The target is CutA, a divalent-cation tolerance protein from Helicobacter. Its site spans two helices, adjoining loops and nearby strands, and the binder is a 63-residue miniprotein with two helices.

Target sequence: MRLMLLQTTTTESNAKLLIEIALQSRLCPCIQQTQIQSSYVWKKDSNFSQIVSEAEVLLNFKVFKKDFKKLKKDLLENHAYELPEIVGIKLYKVSREYKKWCKNAFLDNLE

Starting binder: MRRFLSEEGRERQARNTLRFAVRIFRERYAELERRGELTPENLARLFEMFARMLREVAEAMRQ

Structures and outcomes here are computed predictions, and none is measured. Each mutant is built on, and compared with, the best design so far. Mutations are always in the binder.

## Mutant 1

Q: Met1, in the binder's opening loop, grazes target Trp42 and Leu83; Asn42 has no steady contact. Does Met1→Leu + Asn42→Phe hold the target as well as before?

A: No, its predicted hold is weaker. Leu1 packs against target Tyr40, Trp42 and Leu83, while Phe42 stays clear. Binder Arg3, Phe4 and Leu5 each lose a contact, perhaps offsetting the gain.

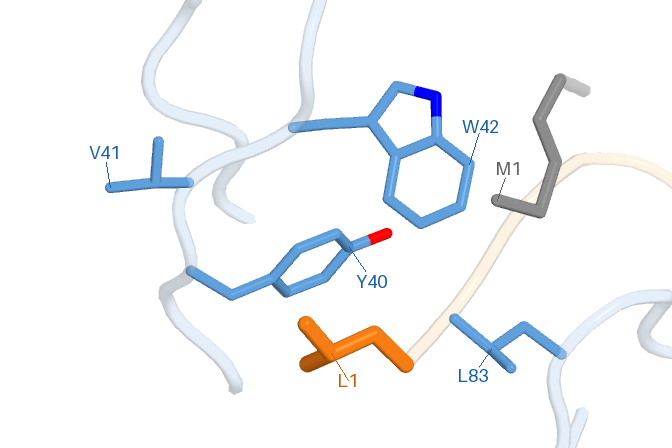
Met1→Leu near target Trp42 and Leu83, with the old side chain gray, the new orange and target residues blue. Throughout, dashed lines are the polar contacts of just the one model drawn; some don't hold up in repeat predictions, and the text doesn't count them.

## Mutant 2

Q: Asn16, in the first helix, hydrogen-bonds to target Glu77's backbone. How does Met1→Tyr + Asn16→Tyr change binding?

A: It erodes predicted binding. No reliable pose emerges, so contacts cannot explain the loss.

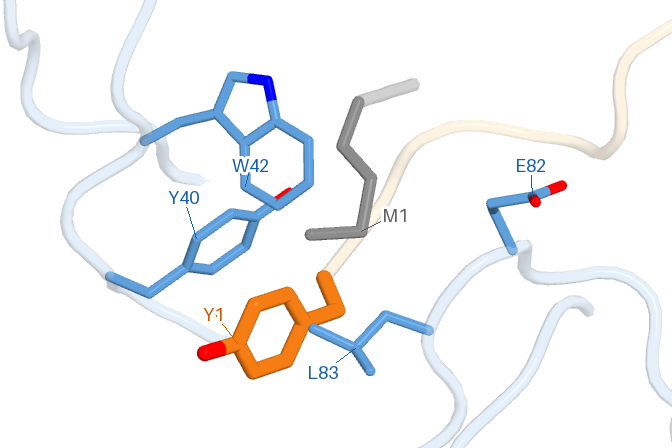
Met1→Tyr near target Tyr40, Trp42 and Leu83.

## Mutant 3

Q: In the second helix, Met53 rests against target Glu20; Val57 makes no lasting contact. After Met53→Arg + Val57→Gly, how well does the binder bind?

A: Probably far less well, with no dependable pose predicted. Flexible glycine may destabilize the helix, though neither mutation is tested alone.

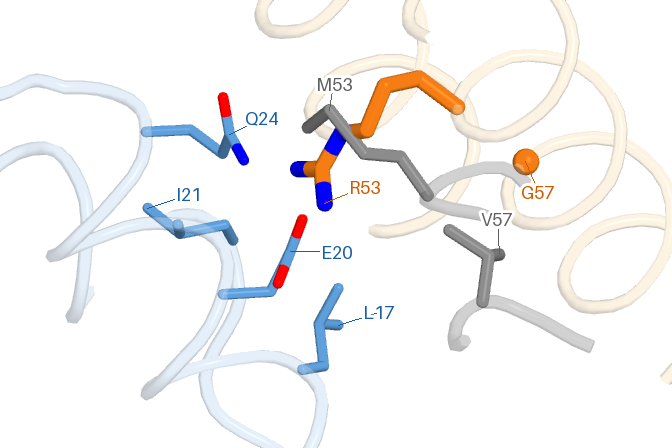
Met53→Arg + Val57→Gly near target Leu17 and Glu20.

## Mutant 4

Q: Arg3 forms salt bridges with target Glu54 and Glu56. Gln13 touches target Asn78, Phe20 covers target Ile21, and the binder's own Glu56 meets target Lys16 and Leu17. True or false: Arg3→Phe + Gln13→Tyr + Phe20→His + Glu56→Asp changes binding very little.

A: False; predicted binding deteriorates sharply and the pose is uncertain. Phenylalanine cannot replace arginine's charge pairing, one of several possible causes.

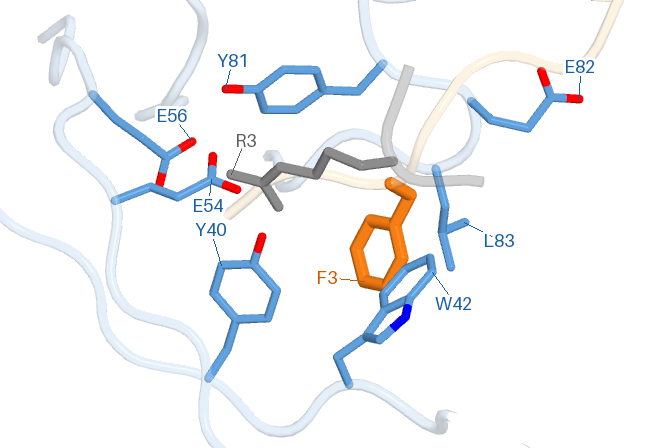
Arg3→Phe near target Tyr40, Glu54 and Glu56.

## Mutant 5

Q: Leu5 lies along target Ala80, Tyr81 and Glu82, sharing a backbone hydrogen bond with Ala80; Ala60 has no steady partner. Is Leu5→Phe + Ala60→Tyr an upgrade or a downgrade?

A: A predicted downgrade. Tyr60 reaches target Asn14, and Phe5 keeps the packing but loses the hydrogen bond. Its ring may push the backbones out of alignment.

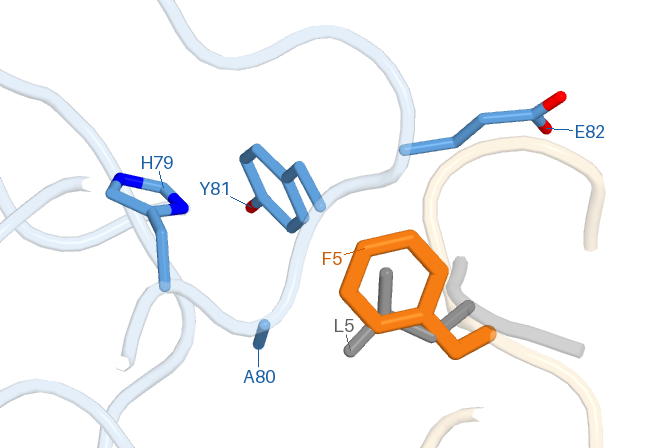
Leu5→Phe near target Ala80, Tyr81 and Glu82.

## Mutant 6

Q: Thr17 touches target Leu17 and hydrogen-bonds to target Asn78. Is Met1→Pro + Gln13→Arg + Thr17→Arg + Glu56→Phe a stronger or weaker binder?

A: Weaker in the prediction, with no trustworthy pose. Arginine may be too long for threonine's place, but the cause is unresolved.

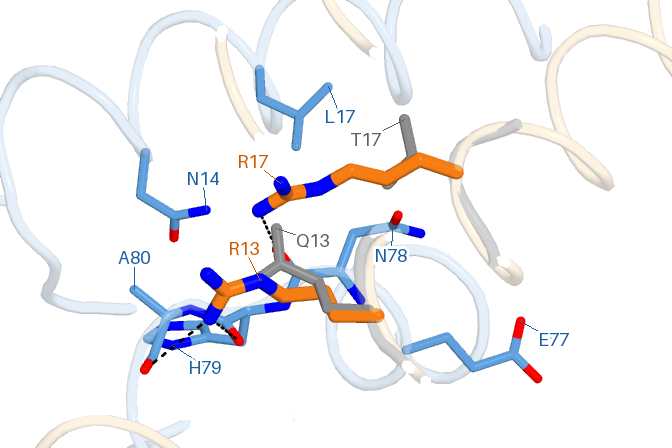
Gln13→Arg + Thr17→Arg near target Leu17 and Asn78.

## Mutant 7

Q: Binder Gln13 sits against target Asn78, binder Glu56 against target Lys16 and Leu17, and Gln63 lacks steady contacts. Does Met1→Arg + Gln13→Val + Glu56→Leu + Gln63→Asp hold on as well as before?

A: Yes, and even better in the prediction; all four carry forward. Arg1 pairs with target Glu54, Val13 still meets target Asn78, Leu56 adds packing on target Glu20, and Asp63 hydrogen-bonds to target Ser13. Leucine plausibly suits target Leu17 and removes a negative charge near Glu20, though the credit is shared.

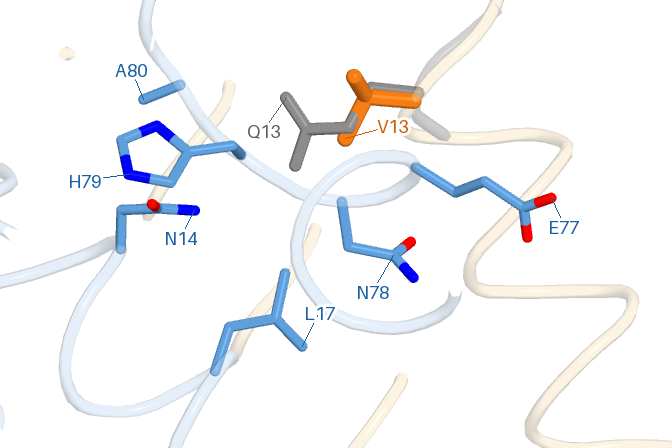
Gln13→Val near target Asn78.

## Mutant 8

Q: Phe20 covers target Ile21, Ser25 and Asp74, and Glu31 forms a salt bridge with target Arg26. What does Phe20→Leu + Glu31→Ile do to binding?

A: It lowers predicted binding. The smaller Leu20 loses target Ser25, and uncharged Ile31 loses the salt bridge. New salt bridges elsewhere apparently fail to compensate.

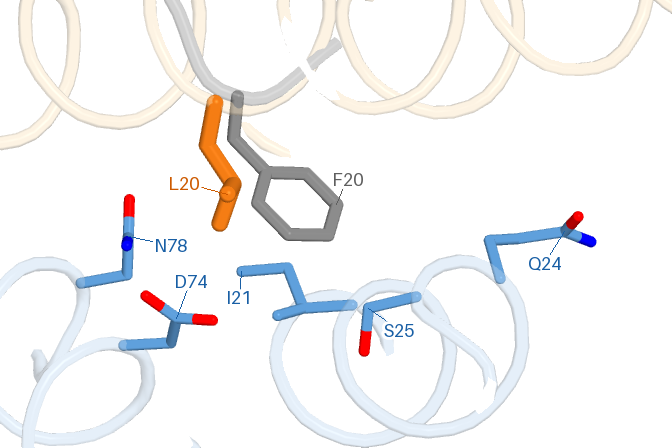
Phe20→Leu near target Ile21, Ser25 and Asp74.

## Mutant 9

Q: Phe20 occupies that same patch, while Arg45 leans on target Glu111. How well does Phe20→Tyr + Arg45→Asp bind?

A: Probably less well than before. Tyr20 keeps the packing and adds hydrogen bonds to the target backbone at Ile21 and Ser25. Asp45 loses contact, possibly repelled by Glu111, so tyrosine may not be responsible.

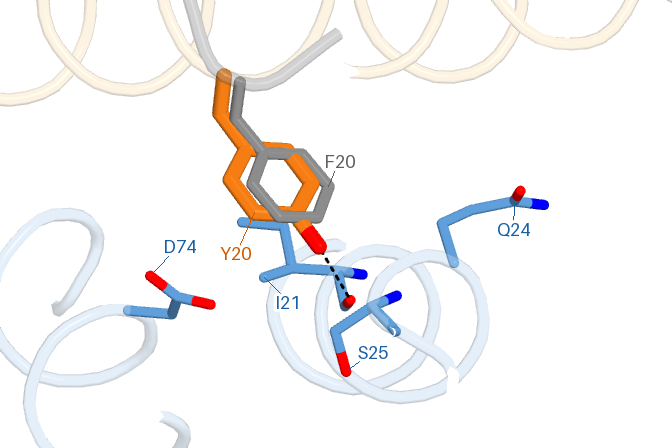
Phe20→Tyr near target Ile21 and Ser25.

## Mutant 10

Q: Arg28 hydrogen-bonds to target Gln24 and packs against target Arg26; Leu56 covers target Lys16, Leu17 and Glu20. True or false: Arg28→Ala + Leu56→Lys makes little difference.

A: False; computed binding falls steeply. Lys56 gains a salt bridge with target Glu20, but Ala28 is out of reach. Arginine's hydrogen bonds may matter despite the like charge nearby.

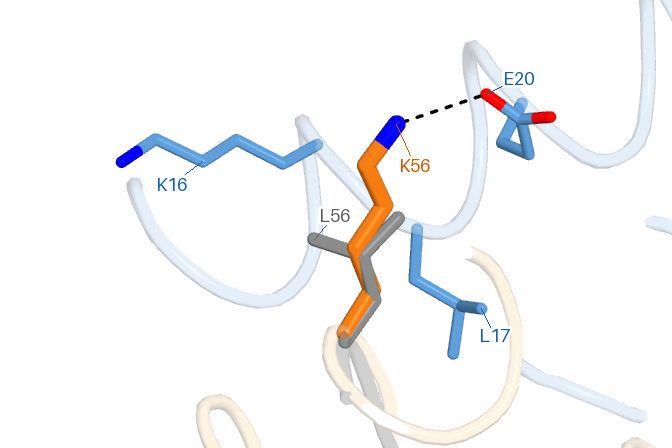
Leu56→Lys near target Lys16, Leu17 and Glu20.

## Mutant 11

Q: Phe4 touches target Thr11 and Tyr81, and Arg35 hydrogen-bonds to target Asn109. Is Phe4→Leu + Arg35→Lys an upgrade or a downgrade?

A: A predicted upgrade, and both mutations stay. Leu4 retains only target Tyr81, Lys35 just brushes target Asn109, and binder Ala60 now meets target Ser13. These contacts do not readily explain the gain.

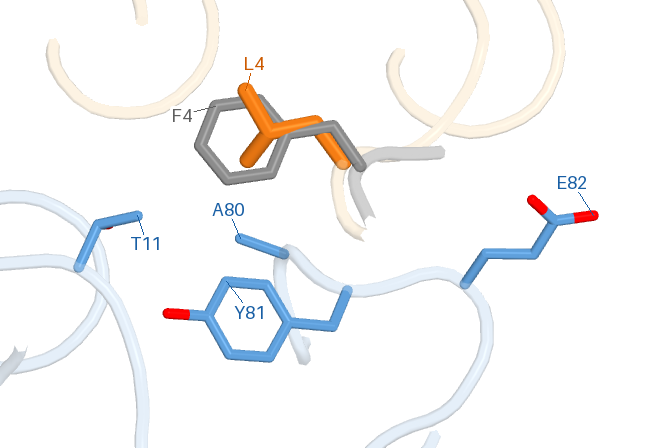
Phe4→Leu near target Thr11 and Tyr81.

## Mutant 12

Q: Arg3 and Glu31 supply salt bridges, while Leu5 and Asn16 hydrogen-bond to the target backbone. Is Arg3→Leu + Leu5→Met + Asn16→Leu + Glu31→Tyr stronger or weaker?

A: Much weaker, by prediction, and without a reliable pose. Stripping several polar side chains at once is a likely cause.

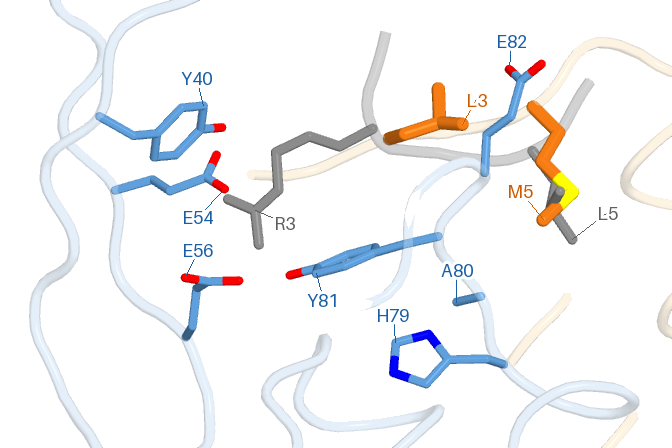
Arg3→Leu + Leu5→Met near target Glu54, Glu56 and Ala80.

## Mutant 13

Q: Leu4 touches target Tyr81, Arg28 grips target Gln24, and Glu59 and Ala60 border target Ser13. Does Leu4→Phe + Arg28→Ala + Glu59→Tyr + Ala60→Gln hold on as well?

A: No, its predicted hold is far weaker. Phe4 regains target Thr11, Tyr59 packs against target Ser13, and Gln60 hydrogen-bonds to target Asn14. However, Ala28 again loses contact and binder Glu31 loses its salt bridge, suggesting that Arg28 supports this region.

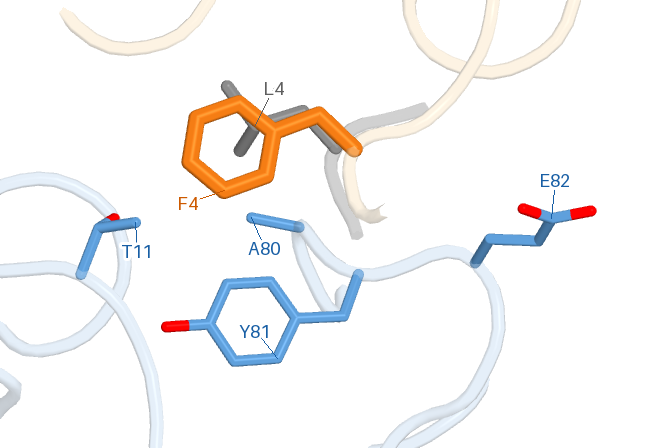
Leu4→Phe near target Thr11 and Tyr81.

## Mutant 14

Q: Besides its salt bridges, Arg3 packs against target Tyr40 and Tyr81 and shares a backbone hydrogen bond with target Glu82. Arg28 holds target Gln24. How does Arg3→Pro + Arg28→Ser affect binding?

A: It greatly erodes predicted binding. Pro3, lacking both charge and a backbone NH, only skims target Trp42 and Tyr81. Ser28 makes no steady contact, and binder Glu31's bridge breaks again. Losing either arginine could be costly.

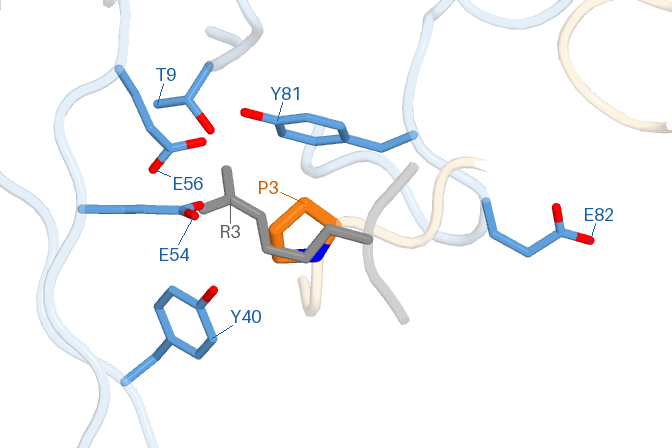
Arg3→Pro near target Tyr40, Glu54 and Tyr81.

## Mutant 15

Q: Val57 now touches target Leu17, and Ala60 touches target Ser13. After Val57→Gln + Ala60→Val, how well does the binder bind?

A: Probably better than before, so both are kept. Gln57 retains target Leu17, Val60 spans target Ser13, Asn14 and Leu17, and binder Glu59 gains a salt bridge with target Lys16. Valine's modest extra bulk may fill this spot better than alanine.

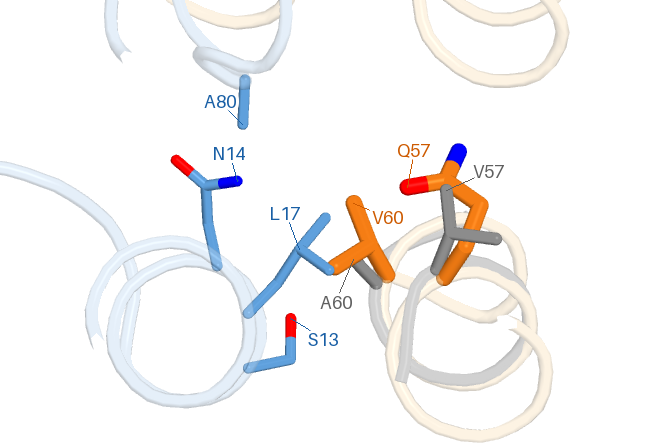
Val57→Gln + Ala60→Val near target Ser13, Asn14 and Leu17.

## Mutant 16

Q: Ile24 and Met53 both pack against target Gln24. True or false: Ile24→Met + Met53→Ile changes binding very little.

A: True in the prediction, and neither is adopted. Both new residues only graze the target, suggesting some tolerance for hydrophobic swaps here.

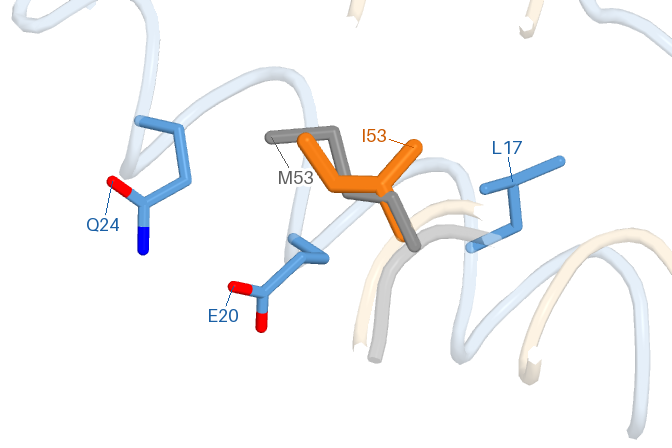
Met53→Ile near target Leu17, Glu20 and Gln24.

## What the predictions favor

The best design is mutant 15, which includes the mutations of mutants 7 and 11 and is predicted to bind far better than the start.

Final binder: RRRLLSEEGRERVARNTLRFAVRIFRERYAELERKGELTPENLARLFEMFARMLRLQAEVMRD

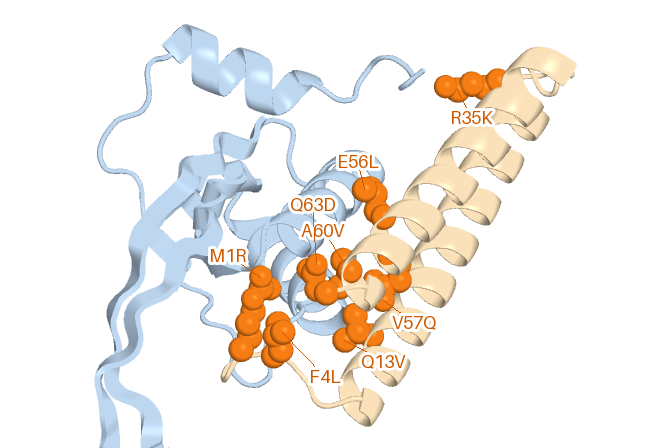
The final complex, with the target pale blue, the binder pale orange and changed side chains as orange spheres.

Because mutations come in groups, individual preferences are inferences. In the binder's opening loop, the predictions favor Arg3 against the target's tyrosines and acidic Glu54 and Glu56, followed by leucines at 4 and 5 along target Ala80 and Tyr81.

In the first helix, they favor small polar Asn16 and Thr17 for hydrogen bonds to target Glu77 and Asn78, and aromatic Phe20 over target Ile21. Long Arg28 reaches target Gln24, while acidic Glu31 pairs with target Arg26. In the second helix, moderately sized hydrophobic residues, Leu56 and Val60, suit the surface around target Leu17.

The predictions argue most against replacing Arg3 or Arg28: every mutant that does so fares far worse. Glycine at 57 and aromatic rings at 5 or 60 also appear only in mutants predicted to bind less well.